The starting design is a 63-residue minibinder that lays its second and third helices, and the loop between them, against an IrrE N-terminal-like domain-containing protein from Inquilinus limosus. Nothing here is measured in a lab: the structures and binding effects are all computed predictions.

Target sequence: MSSSLYIAPPKSRAAIREYATMIRRLLPGGDQPRLDIVRALEVHLTRLDERFEFSVLETWEMGENHALAHVNELRIEVRSDVYDGAVAGSGRDRMTLAHELGHLVLHADVRLSRRMPGAAVRPFEDPEWQAKCFVGELLIPKSWRALIRNPEEAATYLGVSKDAVITQLNAWQREGT

Starting design: MTEEELKEMLEELLEILMEKAKKEGKPEYIDLIELAQRFVKRNDEDFNSLFLIVRFLYSAIKQ

Backbone model:
Amino acid sequence: MSSSLYIAPPKSRAAIREYATMIRRLLPGGDQPRLDIVRALEVHLTRLDERFEFSVLETWEMGENHALAHVNELRIEVRSDVYDGAVAGSGRDRMTLAHELGHLVLHADVRLSRRMPGAAVRPFEDPEWQAKCFVGELLIPKSWRALIRNPEEAATYLGVSKDAVITQLNAWQREGT
Amino acid sequence: MTEEELKEMLEELLEILMEKAKKEGKPEYIDLIELAQRFVKRNDEDFNSLFLIVRFLYSAIKQ
């Protein structure tokens, strides 16, 4: 069972897809299969909002955290090995960056409630589920569904993991039922 | 602020952005603004997350 210290206003996969679509449309090259998430964070987001900050920090500064979103400060921090991996084309590291962008987009202007001890968190209210959903919808746009023949090939040209492609396909299937 | 007040404010902001995109000669953003307008009109979910996108649109049109 997924857990979080906070709950967010519920968002469906379809709503999160709309947010991801809007973000992709605002980014240069957003119409291409592979979104350059590294350049989005390094260059484009600051041009869209001058408050935005993106920092690459060393492992001793971040410890076990691969990346962090400070949504109230419009700031994303990434551990240097994750950054280097994303630059090198690692699907998992690129997805880690997109996950933090998801928190920023979905939660920056949203009042989060502290979860009551013992209360179950419904999936559509879970900020971590929302961010994971955003990663899939951002990096694997539904407009490409009909063109995905082989998850392994799609992972390559989309720049994500094979597991992410399979997860996304299954999620769209369940949404349709 | 109530959900209805938030919705009305977002609708007003998006209309302002539409006028700005046309005035500034930035037609590439018209379809995106229309997408956001349709999203607000569906009246289905929390709209607070749209404020950041509205700010991004304003900046993009200004550039």

The binder's L32, L35, F39, L50 and I53 gather around M22 on a target helix, while its F56 rests among the target's I23, L26, L45, L48 and D49. Polar contacts line the edges. Each candidate is made from the running best and compared with it.

The first candidate is I33V+L35F. In the binder's second helix, I33 has no steady target contact and L35 touches target M22. By the model's reckoning, the variant is a stronger binder than the start, and it becomes the running best. V33 stays out of the interface, while F35 reaches target E18 and T21 as well as M22. The ring's wider coverage is the likely reason, though neither edit is tested alone.

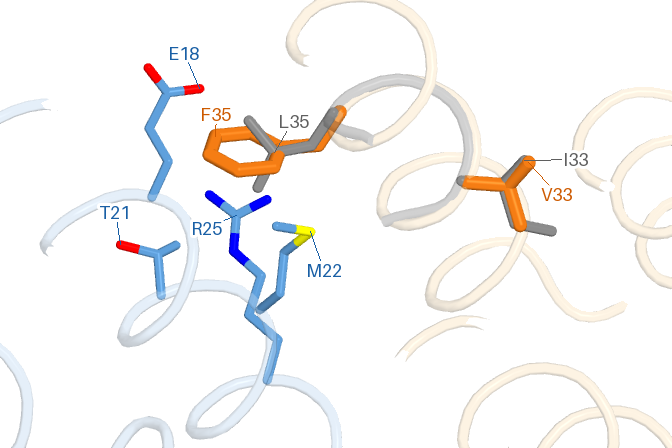
L35F+I33V with target E18, T21, M22 and R25, showing old side chains in gray, new ones in orange and target residues in blue. Dashes in these pictures mark polar contacts in a single prediction; a bond that most other predictions lack is treated as absent in the text.

Next comes F35Y+N48R+L52M. F35 covers the patch just described, while in the third helix N48 meets target D109 and V110, and L52 meets target L74. With these edits, the binder is predicted to hold the target about as firmly, so the running best stands. Y35 adds a hydrogen bond to target E18, R48 keeps the same neighbors, and M52 shifts to target L104. Any gains and losses may be small or may cancel.

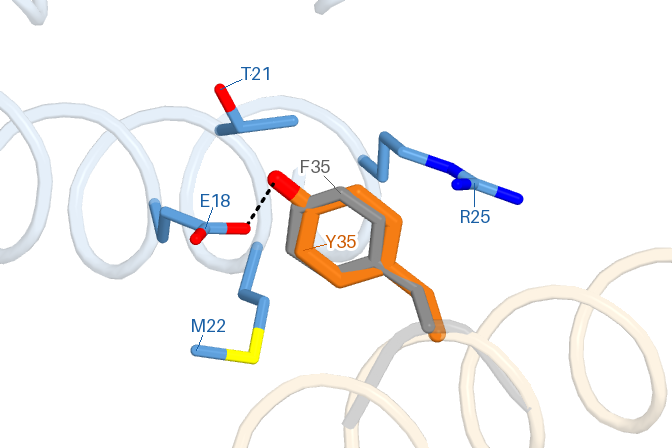
F35Y beside target E18, T21, M22 and R25.

L50R+F56M changes two third-helix residues: L50 lies against target Y19 and M22, and F56 fills the largely hydrophobic pocket around target I23 and L45. For predicted binding, the pair is very harmful. R50 keeps only Y19, and M56 reaches only target L48. Putting a charge on a greasy surface and taking a ring out of the pocket could both be costly.

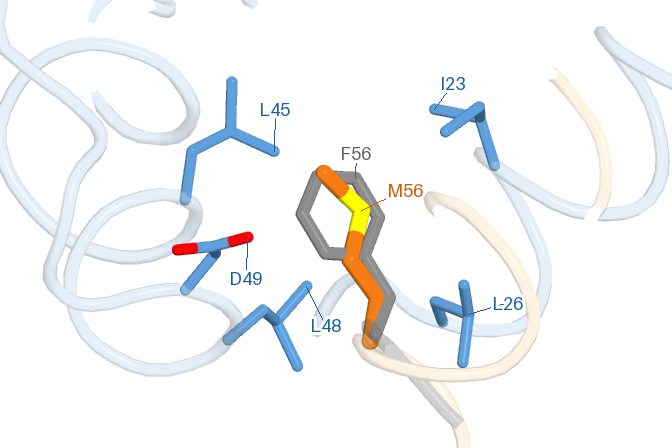
F56M among target I23, L26, L45, L48 and D49.

F35Y+N43S+L50M revisits F35, on target E18, T21 and M22, and L50, on target Y19 and M22. The loop residue N43 has no steady contact. Versus the running best, this candidate is predicted to bind better, and all three edits carry forward. Y35 again hydrogen-bonds to E18, M50 keeps leucine's partners, S43 stays clear, and the binder's I53 gains target I23. The hydrogen bond and a flexible hydrophobic side chain may both help, but F35Y brought no net gain in its earlier combination.

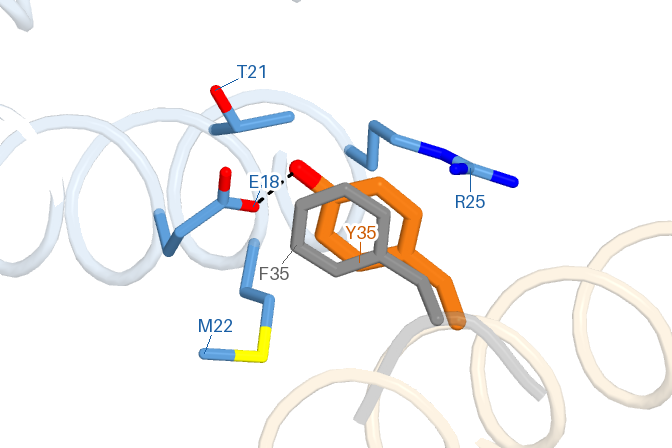
F35Y shown with target E18, T21, M22 and R25.

L57V+Q63M alters the binder's far end, where L57 touches target L26 and Q63 hydrogen-bonds to the backbone of target R47. Introduced into this binder, the pair is a large setback for predicted binding. The shorter V57 only grazes target M22 and L26, and M63 has no steady contact. Either loss could loosen this end of the interface.

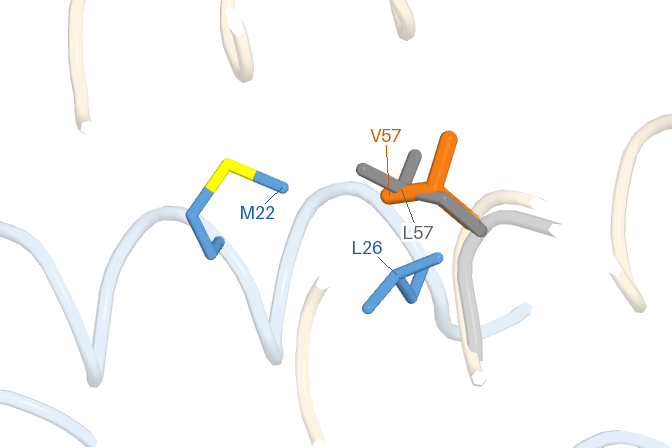
L57V near target M22 and L26.

In L32D+D46Y+M50Y, the outgoing L32 spans target M22, R25 and L26, D46 touches target P9, and M50 sits on target Y19 and M22. The model rates this variant a far weaker binder than the running best. D32 forms a salt bridge with R25 and Y46 adds target P10, but neither D32 nor Y50 reaches M22. The new contacts probably cannot repay the lost hydrophobic packing.

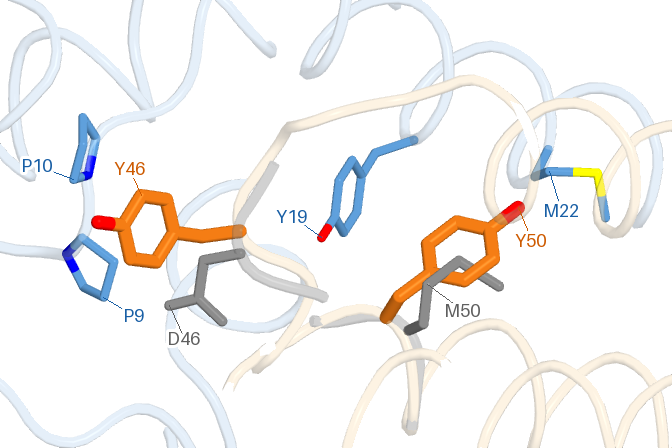
D46Y and M50Y with target P9, P10, Y19 and M22.

E28Y+Y35E+E45P replaces E28, which brushes target R25; Y35, with its packing and its bond to target E18; and E45, which bonds to target S12 and touches A15. With these edits, the binder's predicted hold is about as firm, and the running best stays. Y28 lies against R25 and bonds to its backbone. E35 sits near the like-charged E18 but forms a salt bridge with R25, as does the binder's D31, while P45 only grazes target Y19. Gains around R25 may offset the losses.

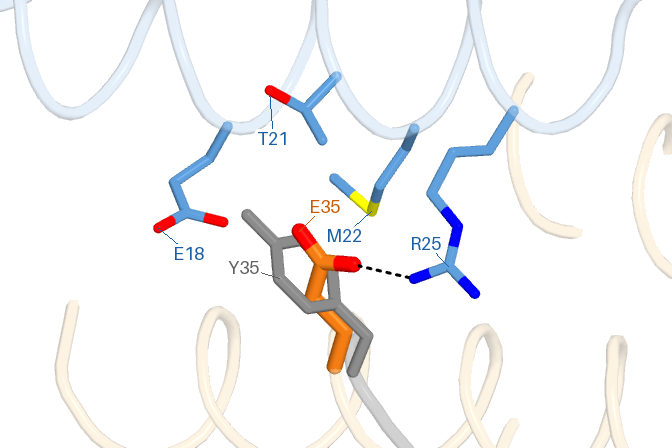
Y35E beside target E18, T21, M22 and R25.

F39L+R55N edits F39, which covers target A15, E18, Y19 and M22, and R55, which pairs with target D49 close to the like-charged target R51. For binding, the computed effect is very harmful. L39 keeps only E18, and N55 makes a hydrogen bond to D49 in place of the salt bridge. Leucine seems too small to replace the ring, though N55 may share the blame.

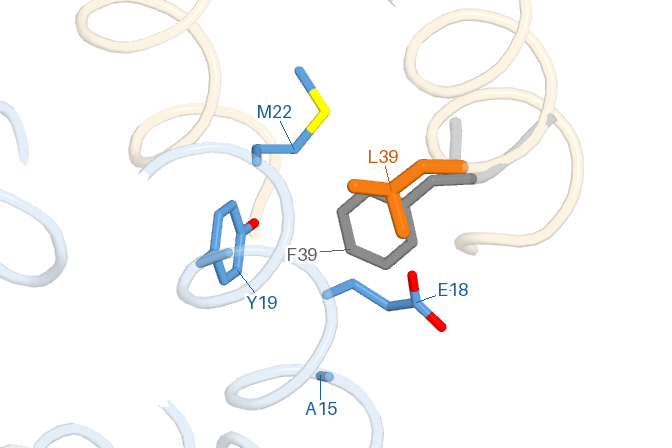
F39L with target A15, E18, Y19 and M22.

R55H+L57I again changes the partner of target D49, along with the leucine on target L26. Versus the running best, it is expected to bind about equally well and is not kept. H55 packs against D49 and hydrogen-bonds to it, and I57 retains L26. The salt bridge thus looks dispensable, perhaps because histidine also avoids the repulsion from target R51.

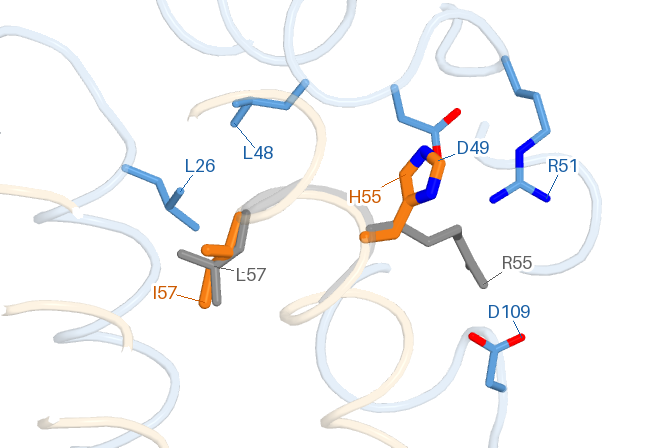
R55H+L57I with target L26, L48, D49, R51 and D109.

F39H+I53Q+R55Y changes the ring over target A15, E18, Y19 and M22, the isoleucine on target Y19, M22 and I23, and the arginine paired with target D49. Together, the edits are a large setback for predicted binding. The model cannot place this variant with confidence, so there are no new contacts to read. Making two central hydrophobic residues polar is a plausible cause.

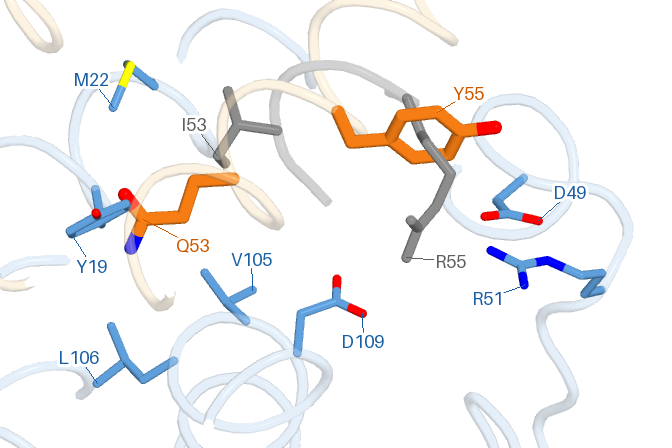
R55Y and I53Q, laid onto the earlier design's pose, with target Y19, M22, D49, R51, V105, L106 and D109.

F39W+I53G+F56I takes on F39 and I53, both touching target Y19 and M22, plus F56 in its pocket. By the model's reckoning, this is a far weaker binder than the running best, again without a reliable pose. Glycine removes a side chain and tends to destabilize helices, isoleucine may underfill the pocket, and tryptophan may crowd its site. Their effects cannot be separated.

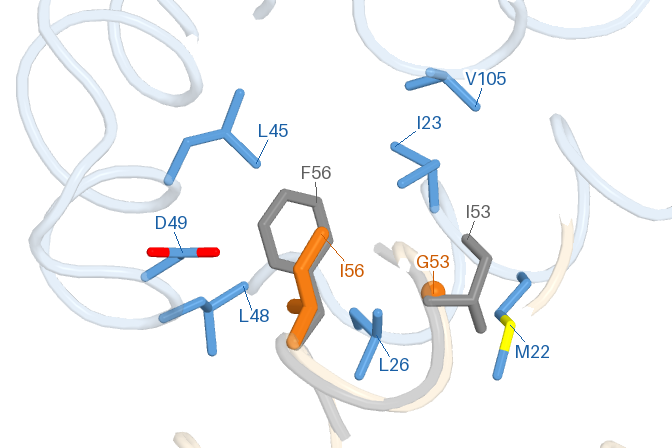
F56I and I53G with target M22, I23, L26, L45, L48, D49 and V105.

Y29L+F56Y pairs an edit at Y29, which brushes target L26, with another at the pocket's F56. With both, the binder is predicted to hold on about as firmly, leaving the running best in place. L29 has no steady contact, while Y56 keeps all of phenylalanine's partners. The pocket appears to accept a hydroxyl when the ring remains.

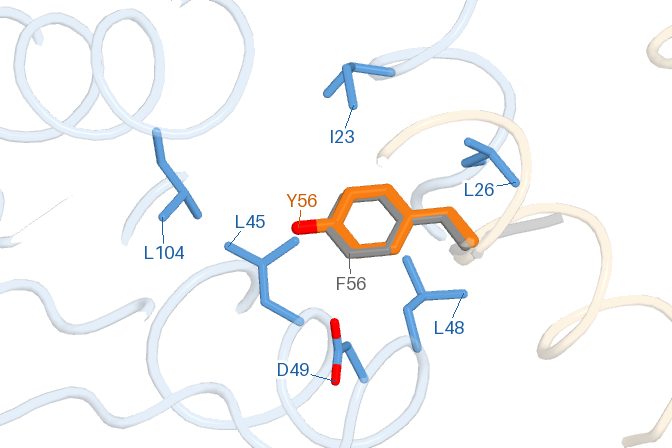
F56Y among target I23, L26, L45, L48, D49 and L104.

L32I+S49T+L52A changes L32, on target M22, R25 and L26; S49, which hydrogen-bonds to target K11 and the backbone of L106; and L52, on target L74. For predicted binding, the set is very harmful. I32 loses M22, T49 gains target V105 but drops the K11 bond, and A52 only skims target V105 and D109. The edits look mild, but their losses probably add up.

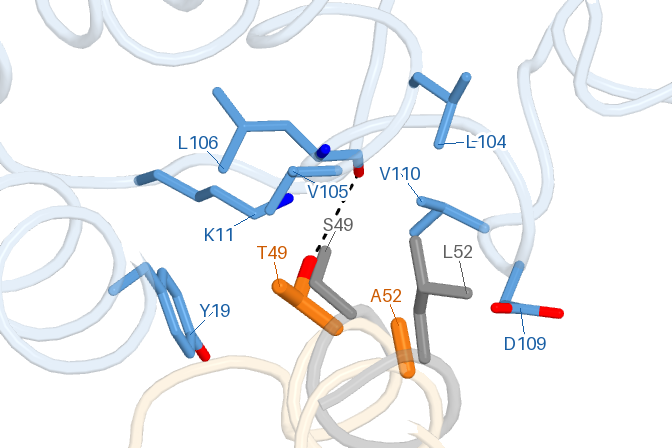
S49T and L52A with target K11, Y19, L104, V105, L106, D109 and V110.

A36V+L52H enlarges A36, which grazes target M22, and replaces the leucine on target L74. Versus the running best, it is predicted to bind worse. V36 now packs against M22, but the binder's L32 loses that contact. H52 leaves L74 and hydrogen-bonds to target D109 and the backbone of A108. Crowding at position 36 or lost hydrophobic contact at 52 could be responsible.

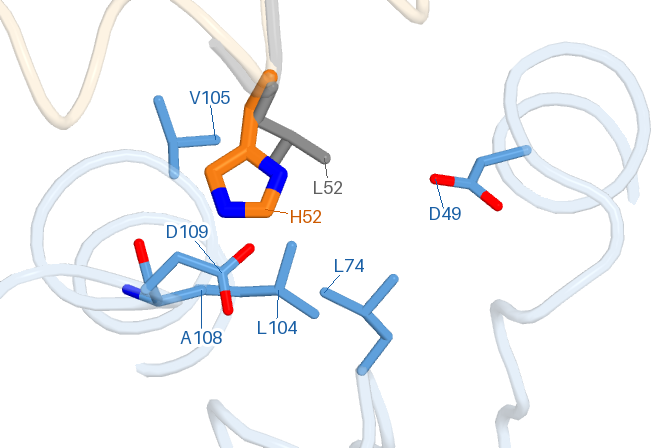
L52H with target D49, L74, L104, V105, A108 and D109.

F47M+L57K+Q63M edits the binder's F47, which brushes target Y19, its L57, on target L26, and its Q63, bonded to the backbone of target R47. Introduced together, they are a large setback for computed binding. M47 remains marginal, K57 still touches L26, and M63 loses the bond. A charge beside leucine may be unwelcome, but Q63M has now appeared in two large drops and is also suspect.

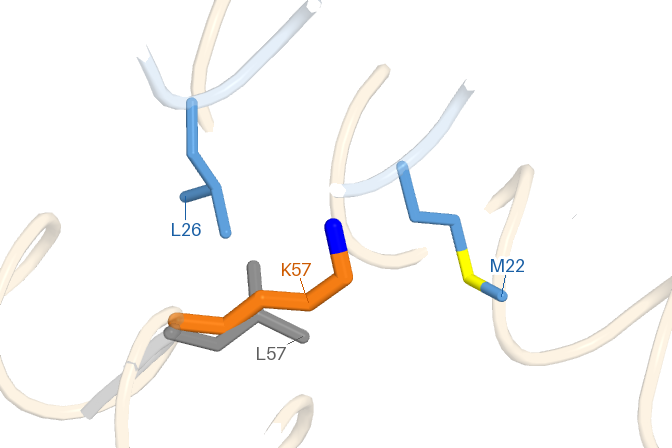
L57K near target M22 and L26.

F39E+D46N replaces the ring spanning target A15, E18, Y19 and M22, and the aspartate on target P9. The model makes this variant a far weaker binder than the running best. N46 keeps P9 and adds a bond to target K11, but E39 touches only the like-charged E18. Lost packing and charge repulsion at position 39 are the likeliest explanation.

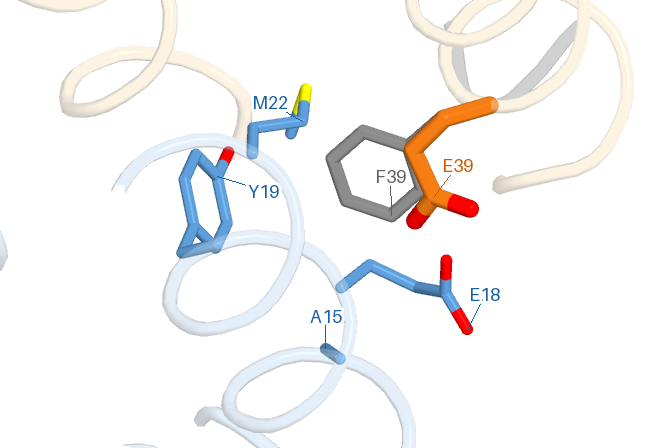
F39E with target A15, E18, Y19 and M22.

Y35F+A36Q+N48D changes Y35, bonded to target E18; A36, just within reach of target M22; and N48, on target V110. With these edits, the binder's predicted hold is less firm. F35 keeps its packing without the hydrogen bond, Q36 presses against M22, and D48 retains V110. The missing bond may matter, as may the added bulk at position 36.

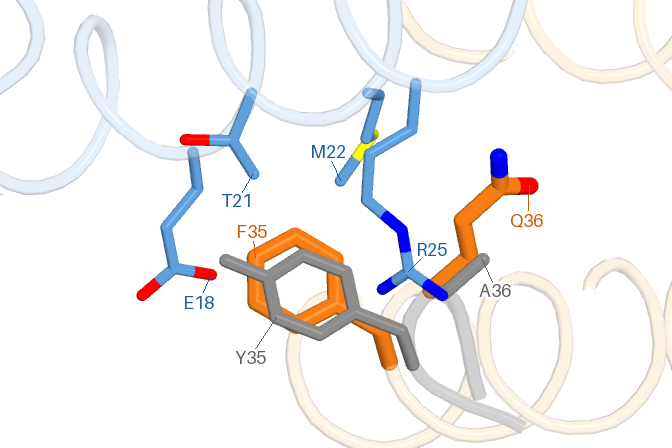
Y35F and A36Q with target E18, T21, M22 and R25.

Y29R+D31E+L32P edits Y29 and D31, which brush target L26 and R25 respectively, and L32, which touches both of those and M22. For predicted binding, the combination is harmful. R29 has no steady contact, E31 forms a salt bridge with R25, and P32 keeps only R25. Proline gives up hydrophobic contact and may distort the helix, apparently outweighing the salt bridge.

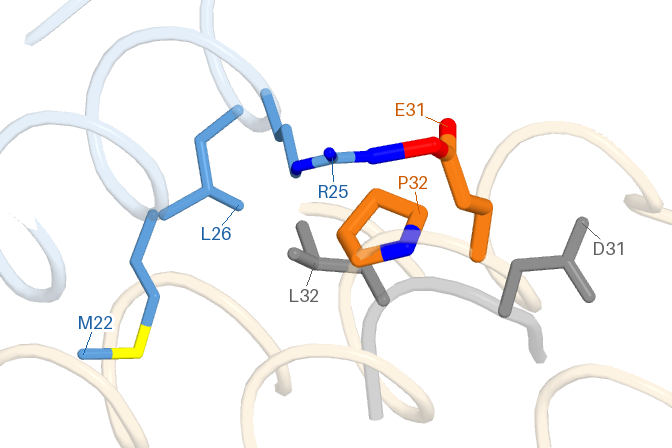
L32P and D31E with target M22, R25 and L26.

The best design overall comes from the fourth candidate and differs from the start by I33V+L35Y+N43S+L50M. It is predicted to bind better than the start, with a confidently modelled interface.

Final design: MTEEELKEMLEELLEILMEKAKKEGKPEYIDLVEYAQRFVKRSDEDFNSMFLIVRFLYSAIKQ

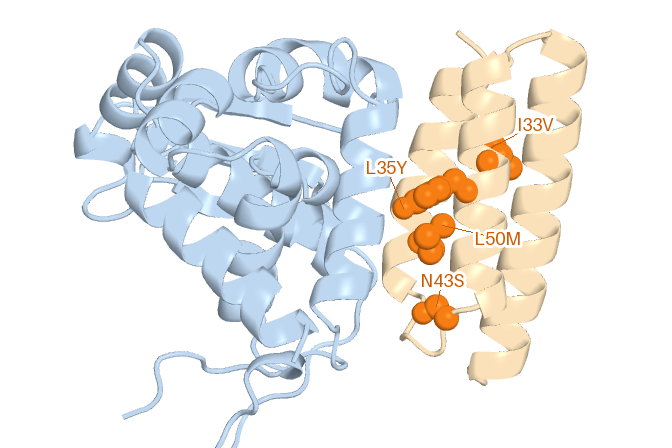
The final complex, with the target in pale blue, the binder in pale orange and the side chains that differ from the start as orange spheres.

The predictions favor a binder that keeps the target's Y19, M22, I23 and L26 under hydrophobic cover. On the binder, that means leucine at 32, phenylalanine at 39, methionine or leucine at 50, isoleucine at 53, phenylalanine or tyrosine at 56, and leucine or isoleucine at 57. Position 52 suits leucine or methionine, and 36 seems best left small. These preferences are inferred from edits made in groups.

At the rim, the predictions favor tyrosine at binder position 35, where it can both pack and bond to target E18, although glutamate is tolerated alongside new contacts to target R25. They also favor keeping serine at 49 and glutamine at 63 for their hydrogen bonds, with arginine or histidine at 55 facing target D49. They weigh against shrinking the rings at 39 and 56, putting charged or polar side chains in the hydrophobic center, and trading away contact with target M22 for a salt bridge at the edge.